# Reading a Helical Surface: One Minibinder Against a YaaL Family Protein

A tryptophan, exposed on a helix, is the most distinctive feature of this site. It is a broad, flat aromatic surface with an arginine close by on the same helix. The target is a YaaL family protein from a Bacillota bacterium, and the binder is a small helical protein. No binder described here has been made or tested; every structure and every binding effect is a computed prediction.

Target sequence: MRQLWTSIRDVLNRQFRLFEEETDDLEADNEEVVREAHQEWVGARNYFDNVTDPALVDYAIYAMQAAEKRYMYLLKRARERDGDA

Starting binder sequence: SEISEEEREALEEEARKAVRDLLEAVLESGGRAPPERVEEAARVARRLREVFTDSGMPAPPRLKALERLIAKLRA

Predicted complex (target, then binder):
């Protein structure tokens, strides 16, 4: 009985540590997702710089604006998660 | 037209650069363009608009997009 209870406690403690690591990973993932959103904006900028077909200029600009809005949204969500603490 | 193809391409490149610079300024400023950068872009847009209007040529897509972007950032 005591060994079973100790084993359950060890399992719960391991899950708690995984929770903390997942929380840290979520904060790191938020920073990585924000960084990746910035890199996607850089990619859209490079596409816009190199677009040669006039019919695709609006698409290229919309792509940059979409990447910017996604970046700003992810920054806001990251702040709200930090602020909720 | 009164504008050569080379002159037209240069004007369109000015519009492209203005769009690019303004979007970069928005990103670097955390979602807001500095008012001075918006005013600079607006001066470029007005000058380019006058050139295409005076020449009787349709405004290119890059100029229209620049004007929409400026309007959005001022709203």
């Amino acid at each position: 009985m005591r060994q079973l209870w100790t084993s359950i406690r060890d399992v719960l403690n391991r899950q708690f540590r995984l929770f903390e690591e997942e929380t840290d990973d979520l904060e790191a993932d938020n920073e990585e997702v924000v960084r990746e959103a910035h890199q996607e904006w850089v990619g859209a900028r490079n596409y816009f710089d190199n677009v040669t077909d006039p019919a695709l200029v609006d698409y290229a600009i919309y792509a940059m604006q979409a990447a910017e809005k996604r970046y700003m949204y992810l920054l806001k969500r990251a702040r709200e998660r930090d602020g909720d603490a | 037209s009164e504008i050569s193809e080379e002159e037209r391409e240069a004007l369109e490149e000015e519009a492209r650069k203005a769009v690019r610079d303004l979007l970069e300024a928005v990103l670097e400023s955390g979602g807001r363009a500095p008012p001075e950068r918006v005013e600079e872009a607006a001066r470029v847009a007005r000058r380019l608009r006058e050139v295409f209007t005076d020449s009787g040529m349709p405004a290119p897509p890059r100029l229209k997009a620049l004007e929409r972007l400026i309007a959005k950032l001022r709203a």

The target site spans two helices and the loop between them. Trp41, Arg45, Phe48 and Asp49 lie on the first helix, Val51 in the loop, and Val57, Asp58, Ile61, Met64, Glu68 and Lys69 on the second.

The starting binder meets this surface with its helices 1 and 3. On helix 1, Arg16 and Val19 pack on Phe48, Arg20 forms a salt bridge with Asp49, Leu23 packs on Met64, Glu24 pairs with Arg45, and Leu27 reaches Trp41 and Glu68. On helix 3, Arg62 hydrogen-bonds to the backbone of Val51 and Arg68 pairs with Asp58.

Each mutant below is compared with the incumbent, the best design so far. Try guessing each outcome from the heading.

## 1. L23V

This mutant changes Leu23, on binder helix 1, to valine, and it scores below the incumbent. Leu23 packs on target Met64. No reliable placement is predicted for Val23, so its new contacts are unknown. Valine is smaller, and may fill the space beside Met64 less well. The incumbent keeps Leu23.

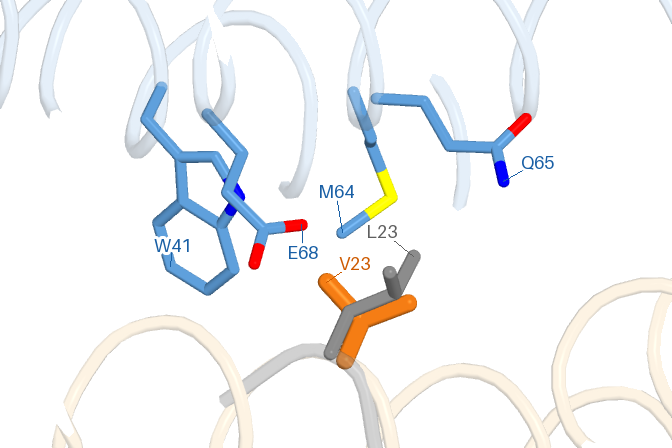
Close-up of L23V, with the old side chain gray, the new one orange, and target residues Trp41, Met64, Gln65 and Glu68 blue. Each close-up shows one of several predicted models, with close polar atoms joined by dashes; some don't hold up in repeat predictions, and the text doesn't count them.

## 2. R16Y and R62I

Arg16 on helix 1 becomes tyrosine and Arg62 on helix 3 becomes isoleucine; predicted binding is reduced. Arg16 packs on target Phe48, while Arg62 packs on Val57 and hydrogen-bonds to the backbone of Val51. Neither new side chain is placed with confidence. Both changes remove a positive charge, and isoleucine cannot make the side-chain hydrogen bond, but the pair cannot be separated here. Neither is carried forward.

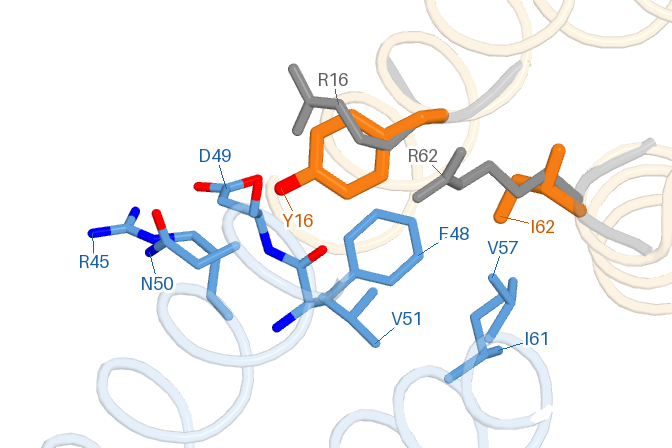
Close-up of R16Y and R62I, with target residues Arg45, Phe48, Asp49, Asn50, Val51, Val57 and Ile61.

## 3. E50R and R62K

Here Glu50 on helix 2 becomes arginine and Arg62 becomes lysine, and the mutant is predicted to bind more tightly. Lys62 keeps both contacts of the arginine: the hydrogen bond to the backbone of Val51 and the packing on Val57. Residue 50 has no steady contact with the target before or after. The contacts therefore don't explain the gain, or show which change brings it. The new incumbent carries Arg50 and Lys62.

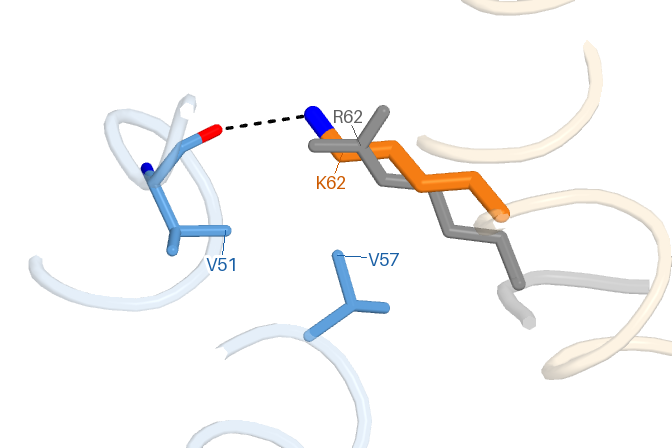
Close-up of R62K, with target residues Val51 and Val57.

## 4. P61L and K62N

Pro61 becomes leucine and its neighbor Lys62 becomes asparagine, both on helix 3. This mutant scores far below the incumbent. Pro61 packs on target Pro54, and Lys62 holds the Val51 backbone and Val57. The model places neither replacement reliably. Asparagine is shorter and uncharged, so it may not replace what lysine does, though the leucine could be equally at fault. The incumbent stands.

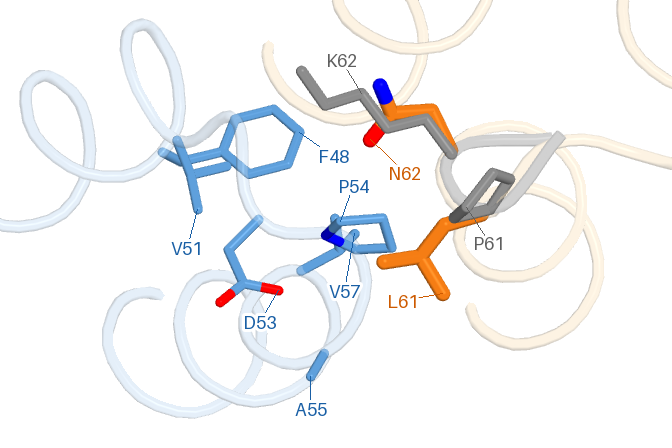
Close-up of P61L and K62N, with target residues Phe48, Val51, Asp53, Pro54, Ala55 and Val57.

## 5. R16V and L27H

With Arg16 changed to valine and Leu27 to histidine, both on helix 1, a large predicted loss follows. In the incumbent, Arg16 packs on Phe48 and forms a salt bridge with Asp49, while Leu27 packs on Trp41, Glu68, Tyr71 and Met72. Where the new side chains sit is uncertain. Valine has no charge to offer Asp49, and histidine is more polar than leucine; either could contribute. Both changes are dropped.

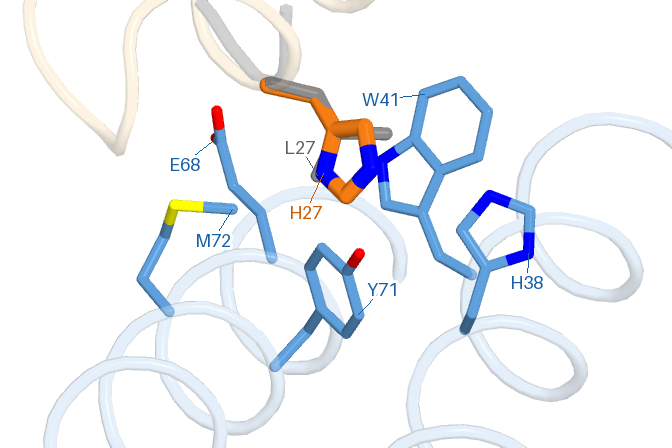
Close-up of L27H, with target residues His38, Trp41, Glu68, Tyr71 and Met72.

## 6. E24M and L27V

Glu24 becomes methionine and Leu27 becomes valine, one helical turn apart on helix 1; the mutant scores above the incumbent. Glu24 packs on Trp41 and pairs with Arg45. Met24 gives up that salt bridge but still packs on Trp41, and adds Glu68. Val27 loses Trp41, Tyr71 and Met72, keeps Glu68 and gains Lys69.

Elsewhere, Leu23 now reaches Ile61 and Lys62 hydrogen-bonds to the backbone of Asp49, while Arg16 loses its salt bridge with Asp49 and Lys62 its packing on Val57. A flexible, nonpolar methionine probably suits the tryptophan's face, but the two changes are not tested apart. Both join the incumbent.

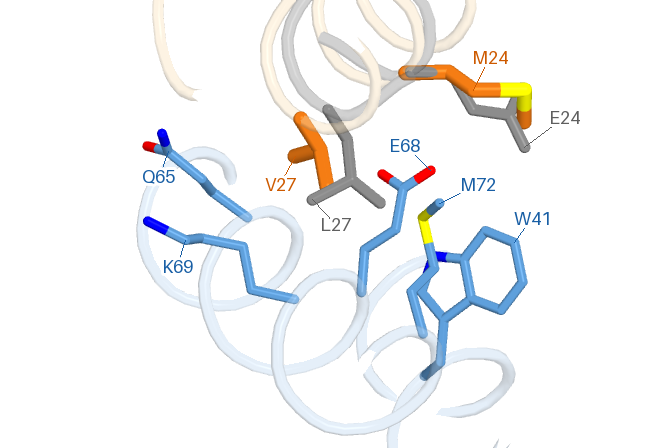
Close-up of E24M and L27V, with target residues Trp41, Gln65, Glu68, Lys69 and Met72.

## 7. A65G

Ala65, on helix 3, becomes glycine, and predicted binding is improved. Before and after, residue 65 makes only marginal contact with target Val57, Asp58 and Ile61. Around it, Val27 now packs on Met72, Arg68 on Asp58 and Lys72 on Tyr62. Glycine is the smallest residue, so it may let the helices settle closer, but that is only an inference. Gly65 is carried forward.

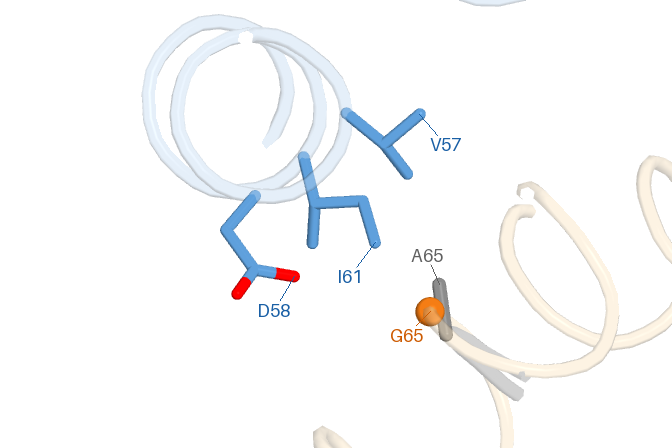
Close-up of A65G, with target residues Val57, Asp58 and Ile61.

## 8. M24A and L69I

Met24 on helix 1 is cut back to alanine and Leu69 on helix 3 becomes isoleucine. The mutant is predicted to bind much more weakly. Residue 24 touches Glu68 only lightly in both models. Ile69 packs more fully on Ile61 than Leu69 does, yet Lys72 loses Tyr62. The local contacts don't account for so large a drop; the smaller side chain at 24 is one possible cause. Met24 and Leu69 stay.

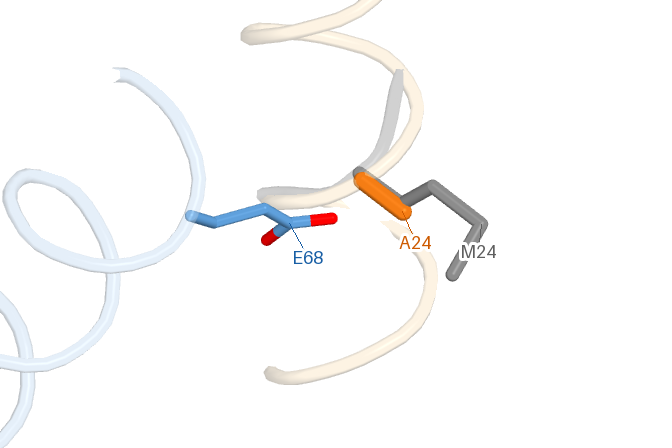
Close-up of M24A, with target residue Glu68.

## 9. R16T and E28Q

Arg16 becomes threonine and Glu28 becomes glutamine, both on helix 1, and predicted binding is greatly reduced. Arg16 packs on Phe48 and Asp49; Glu28 only grazes Met72. The new side chains have no dependable position. Threonine is shorter and uncharged beside an aspartate, which may matter more than a change at the edge, but the pair leaves that open. The incumbent is unchanged.

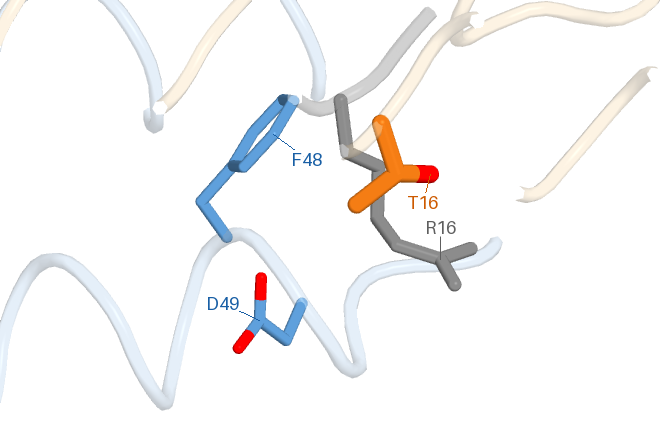
Close-up of R16T, with target residues Phe48 and Asp49.

## 10. P61H and L69F

Pro61 becomes histidine and Leu69 becomes phenylalanine, both on helix 3. The result is a large predicted loss. Pro61 packs on target Pro54, and Leu69 lightly touches Ile61. Neither replacement is confidently placed. Both are bulkier than what they replace, and may not fit the existing spacing. Pro61 and Leu69 remain.

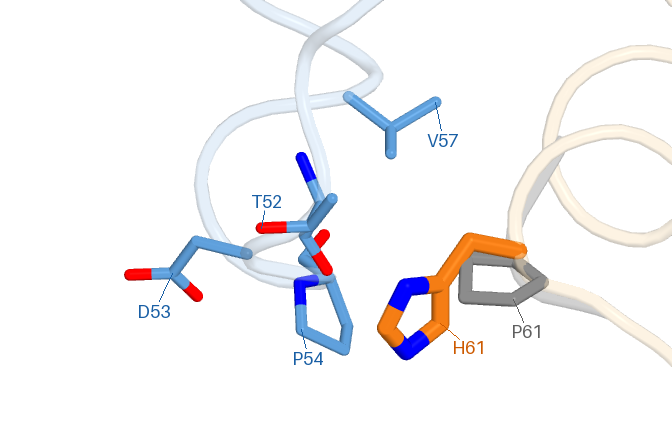
Close-up of P61H, with target residues Thr52, Asp53, Pro54 and Val57.

## 11. R16Y

Tyrosine returns at position 16, this time alone, and the mutant scores far below the incumbent. Arg16 packs on Phe48 and Asp49, and Tyr16 has no trustworthy pose. Here the loss belongs to this one change. An aromatic ring might seem a good partner for Phe48, but it carries no positive charge to set beside Asp49, a likely part of the problem. Arg16 stays.

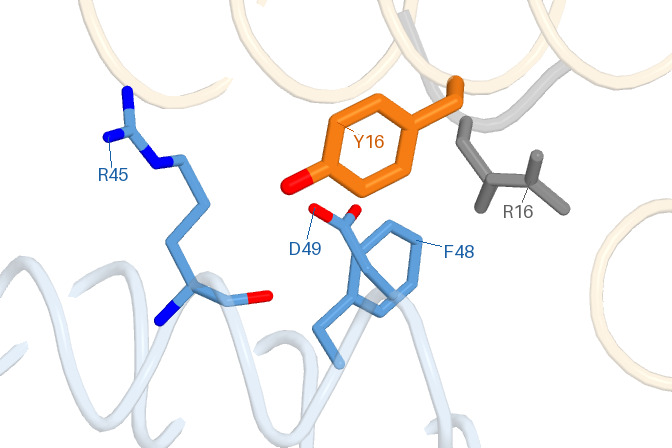
Close-up of R16Y, with target residues Arg45, Phe48 and Asp49.

## 12. R68K and L69F

Arg68 becomes lysine and Leu69 becomes phenylalanine, neighbors on helix 3; predicted binding falls sharply. Arg68 packs on Asp58 and forms a salt bridge with it, while Leu69 lightly touches Ile61. Neither new residue can be located with confidence. Lysine keeps the charge, so charge alone doesn't explain the result, and the bulkier phenylalanine may be responsible. Both changes are discarded.

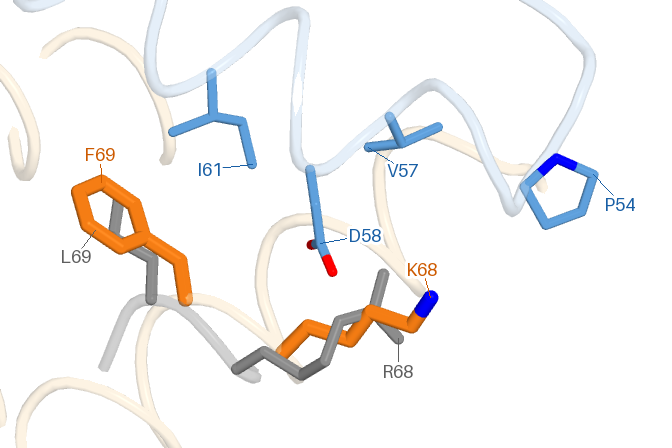
Close-up of R68K and L69F, with target residues Pro54, Val57, Asp58 and Ile61.

## 13. R20M and K72E

Arg20 on helix 1 becomes methionine and Lys72 on helix 3 becomes glutamate. This mutant is predicted to bind far more weakly. Arg20 has a salt bridge with Asp49 and packs on Met64; Met20 packs on Arg45 and Phe48 instead. Glu72 trades packing on Tyr62 for a hydrogen bond to Gln65.

Val27 gains Trp41 but loses Lys69, Pro61 gains Val57, and Leu23 loses Ile61 and Gln65. New contacts evidently don't make up the difference, and the lost salt bridge is a plausible reason. Arg20 and Lys72 stay.

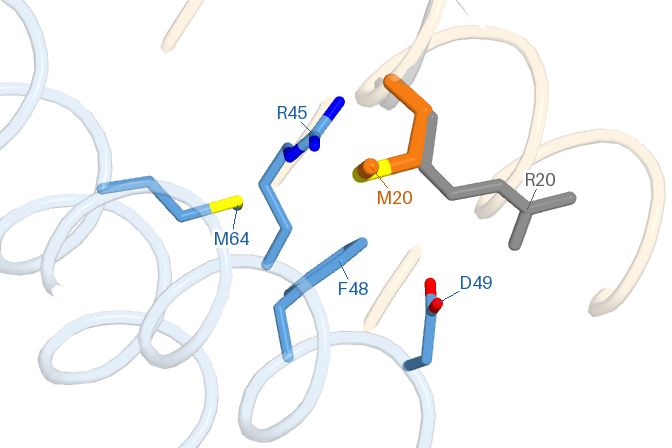
Close-up of R20M, with target residues Arg45, Phe48, Asp49 and Met64.

## 14. R20Q and L23M

Arg20 becomes glutamine and Leu23 becomes methionine, both on helix 1, and the mutant scores far below the incumbent. Arg20 pairs with Asp49 and packs on Met64; Leu23 packs on Ile61, Met64 and Gln65. The replacements lack a reliable pose. Glutamine is polar but uncharged, so it cannot keep the salt bridge, though the methionine may also do harm. Nothing is carried forward.

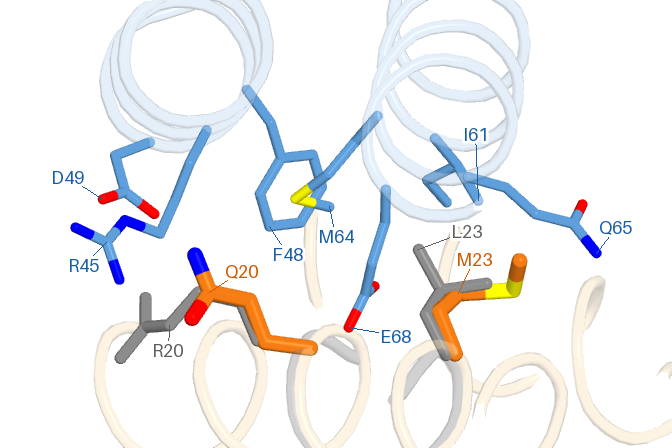
Close-up of R20Q and L23M, with target residues Arg45, Phe48, Asp49, Ile61, Met64, Gln65 and Glu68.

## 15. E12H and V27A

Glu12 becomes histidine and Val27 becomes alanine, both on helix 1; the mutant scores above the incumbent. Residue 12 has no steady target contact in either model. Val27 packs on Glu68, Lys69 and Met72, and Ala27 keeps Glu68 and Met72. A small side chain seems to be enough here, but the contacts don't explain the gain or divide it between the changes. The incumbent now carries His12 and Ala27.

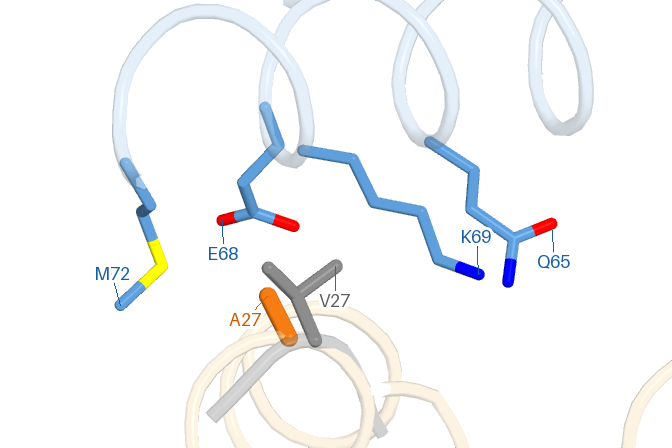
Close-up of V27A, with target residues Gln65, Glu68, Lys69 and Met72.

## 16. K62L and R68K

Lys62 becomes leucine and Arg68 becomes lysine, both on helix 3, with a large predicted loss. Lys62 now hydrogen-bonds to the backbone of Phe48, Asp49 and Val51, and packs on Phe48, Val51 and Val57. Arg68 pairs with Asp58. The new side chains are not placed reliably. Leucine can pack but cannot hydrogen-bond through its side chain, a likely cost, although R68K may add to it. Lys62 and Arg68 stay.

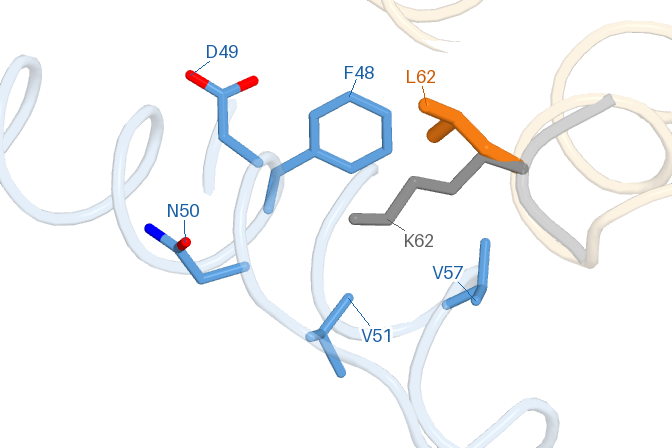
Close-up of K62L, with target residues Phe48, Asp49, Asn50, Val51 and Val57.

## 17. M24V and G65W

Met24 on helix 1 becomes valine and Gly65 on helix 3 becomes tryptophan, and predicted binding is greatly reduced. Met24 packs on Trp41 and Glu68, while Gly65 sits lightly against Val57, Asp58 and Ile61. Neither new pose is dependable. Tryptophan is the largest side chain, put where the smallest had been, so crowding is a reasonable suspicion; the shorter valine may also cost something. The incumbent holds.

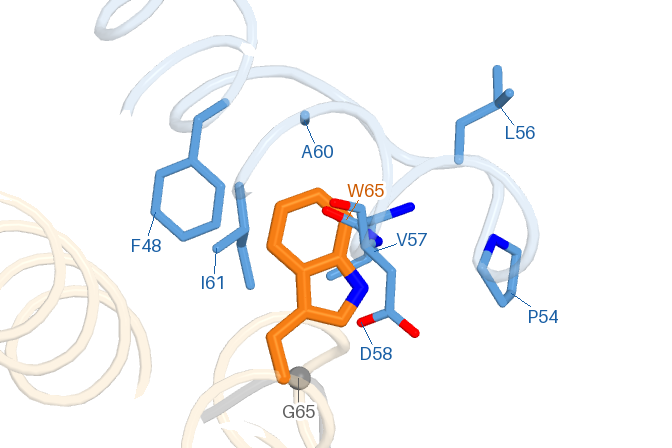
Close-up of G65W, with target residues Phe48, Pro54, Leu56, Val57, Asp58, Ala60 and Ile61.

## 18. L23M

Leu23 becomes methionine with nothing else altered, and the mutant is predicted to bind far more weakly. Leu23 packs on Ile61, Met64 and Gln65; the position of Met23 is unclear. Both residues are nonpolar, so the loss is not a matter of polarity. Methionine's longer, unbranched shape probably fits less well. Leu23 stays.

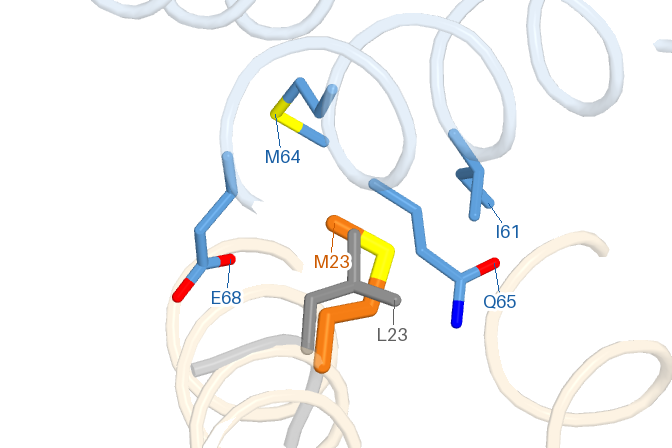
Close-up of L23M, with target residues Ile61, Met64, Gln65 and Glu68.

## 19. R20G and K62R

Arg20 becomes glycine and Lys62 returns to arginine. The mutant scores far below the incumbent. Arg20 packs on Arg45 and Met64 and pairs with Asp49; Lys62 holds the backbone of Phe48, Asp49 and Val51. No confident position emerges for the changed residues. Glycine has no side chain to meet Asp49, probably a serious loss, while the share due to Arg62 is unknown. Neither change is kept.

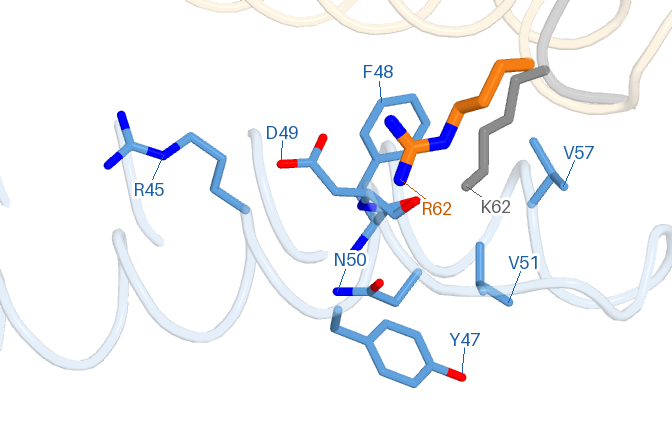
Close-up of K62R, with target residues Arg45, Tyr47, Phe48, Asp49, Asn50, Val51 and Val57.

## The final design

The best design is the mutant from section 15. It differs from the start by E12H, E24M, L27A, E50R, R62K and A65G, and is predicted to bind far more tightly than the starting binder.

Final binder sequence: SEISEEEREALHEEARKAVRDLLMAVAESGGRAPPERVEEAARVARRLRRVFTDSGMPAPPKLKGLERLIAKLRA

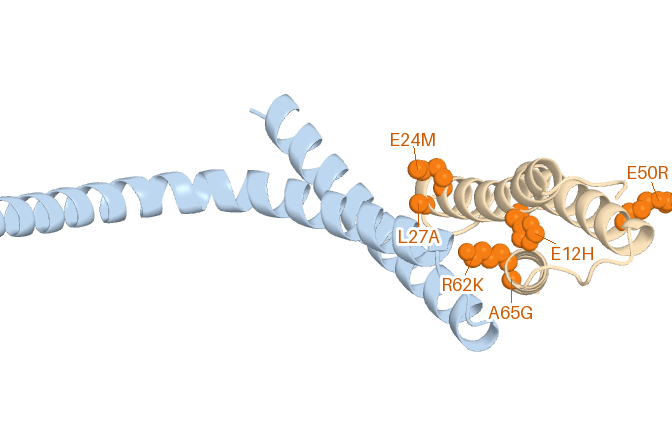
The whole final complex, with the target pale blue, the binder pale orange, and the side chains that differ from the start shown as orange spheres.

## What this target wants from a binder

The predictions favor positive charge around target Asp49 and Asp58. Arginine at 16 is the best supported case: tyrosine fails there alone, and valine and threonine fail in pairs. Arginine at 20 also looks important, since methionine, glutamine and glycine all lose, though always beside another change. At 68, lysine loses twice in pairs, so arginine is the safer choice.

Between the charges, the predictions favor a closely fitted nonpolar core. Leucine at 23, against Ile61 and Met64, is well supported, because valine and methionine each lose when tried alone. Methionine at 24 suits Trp41 and Glu68, while alanine and valine there appear only in losing pairs. Position 27 tolerates small nonpolar residues, valine and then alanine, in winning pairs.

On helix 3, lysine at 62 reaches the backbone around the loop, and isoleucine, asparagine and leucine appear only in losing pairs. Proline at 61 and leucine at 69 are best left alone, on similarly shared evidence. Glycine at 65 is a gain by itself, and tryptophan there is a likely mistake. The changes at 12 and 50 come with gains that their contacts don't explain.

What to avoid, then, is giving up a positive charge beside an aspartate, adding bulk where the helices meet closely, and assuming that one nonpolar side chain can stand in for another.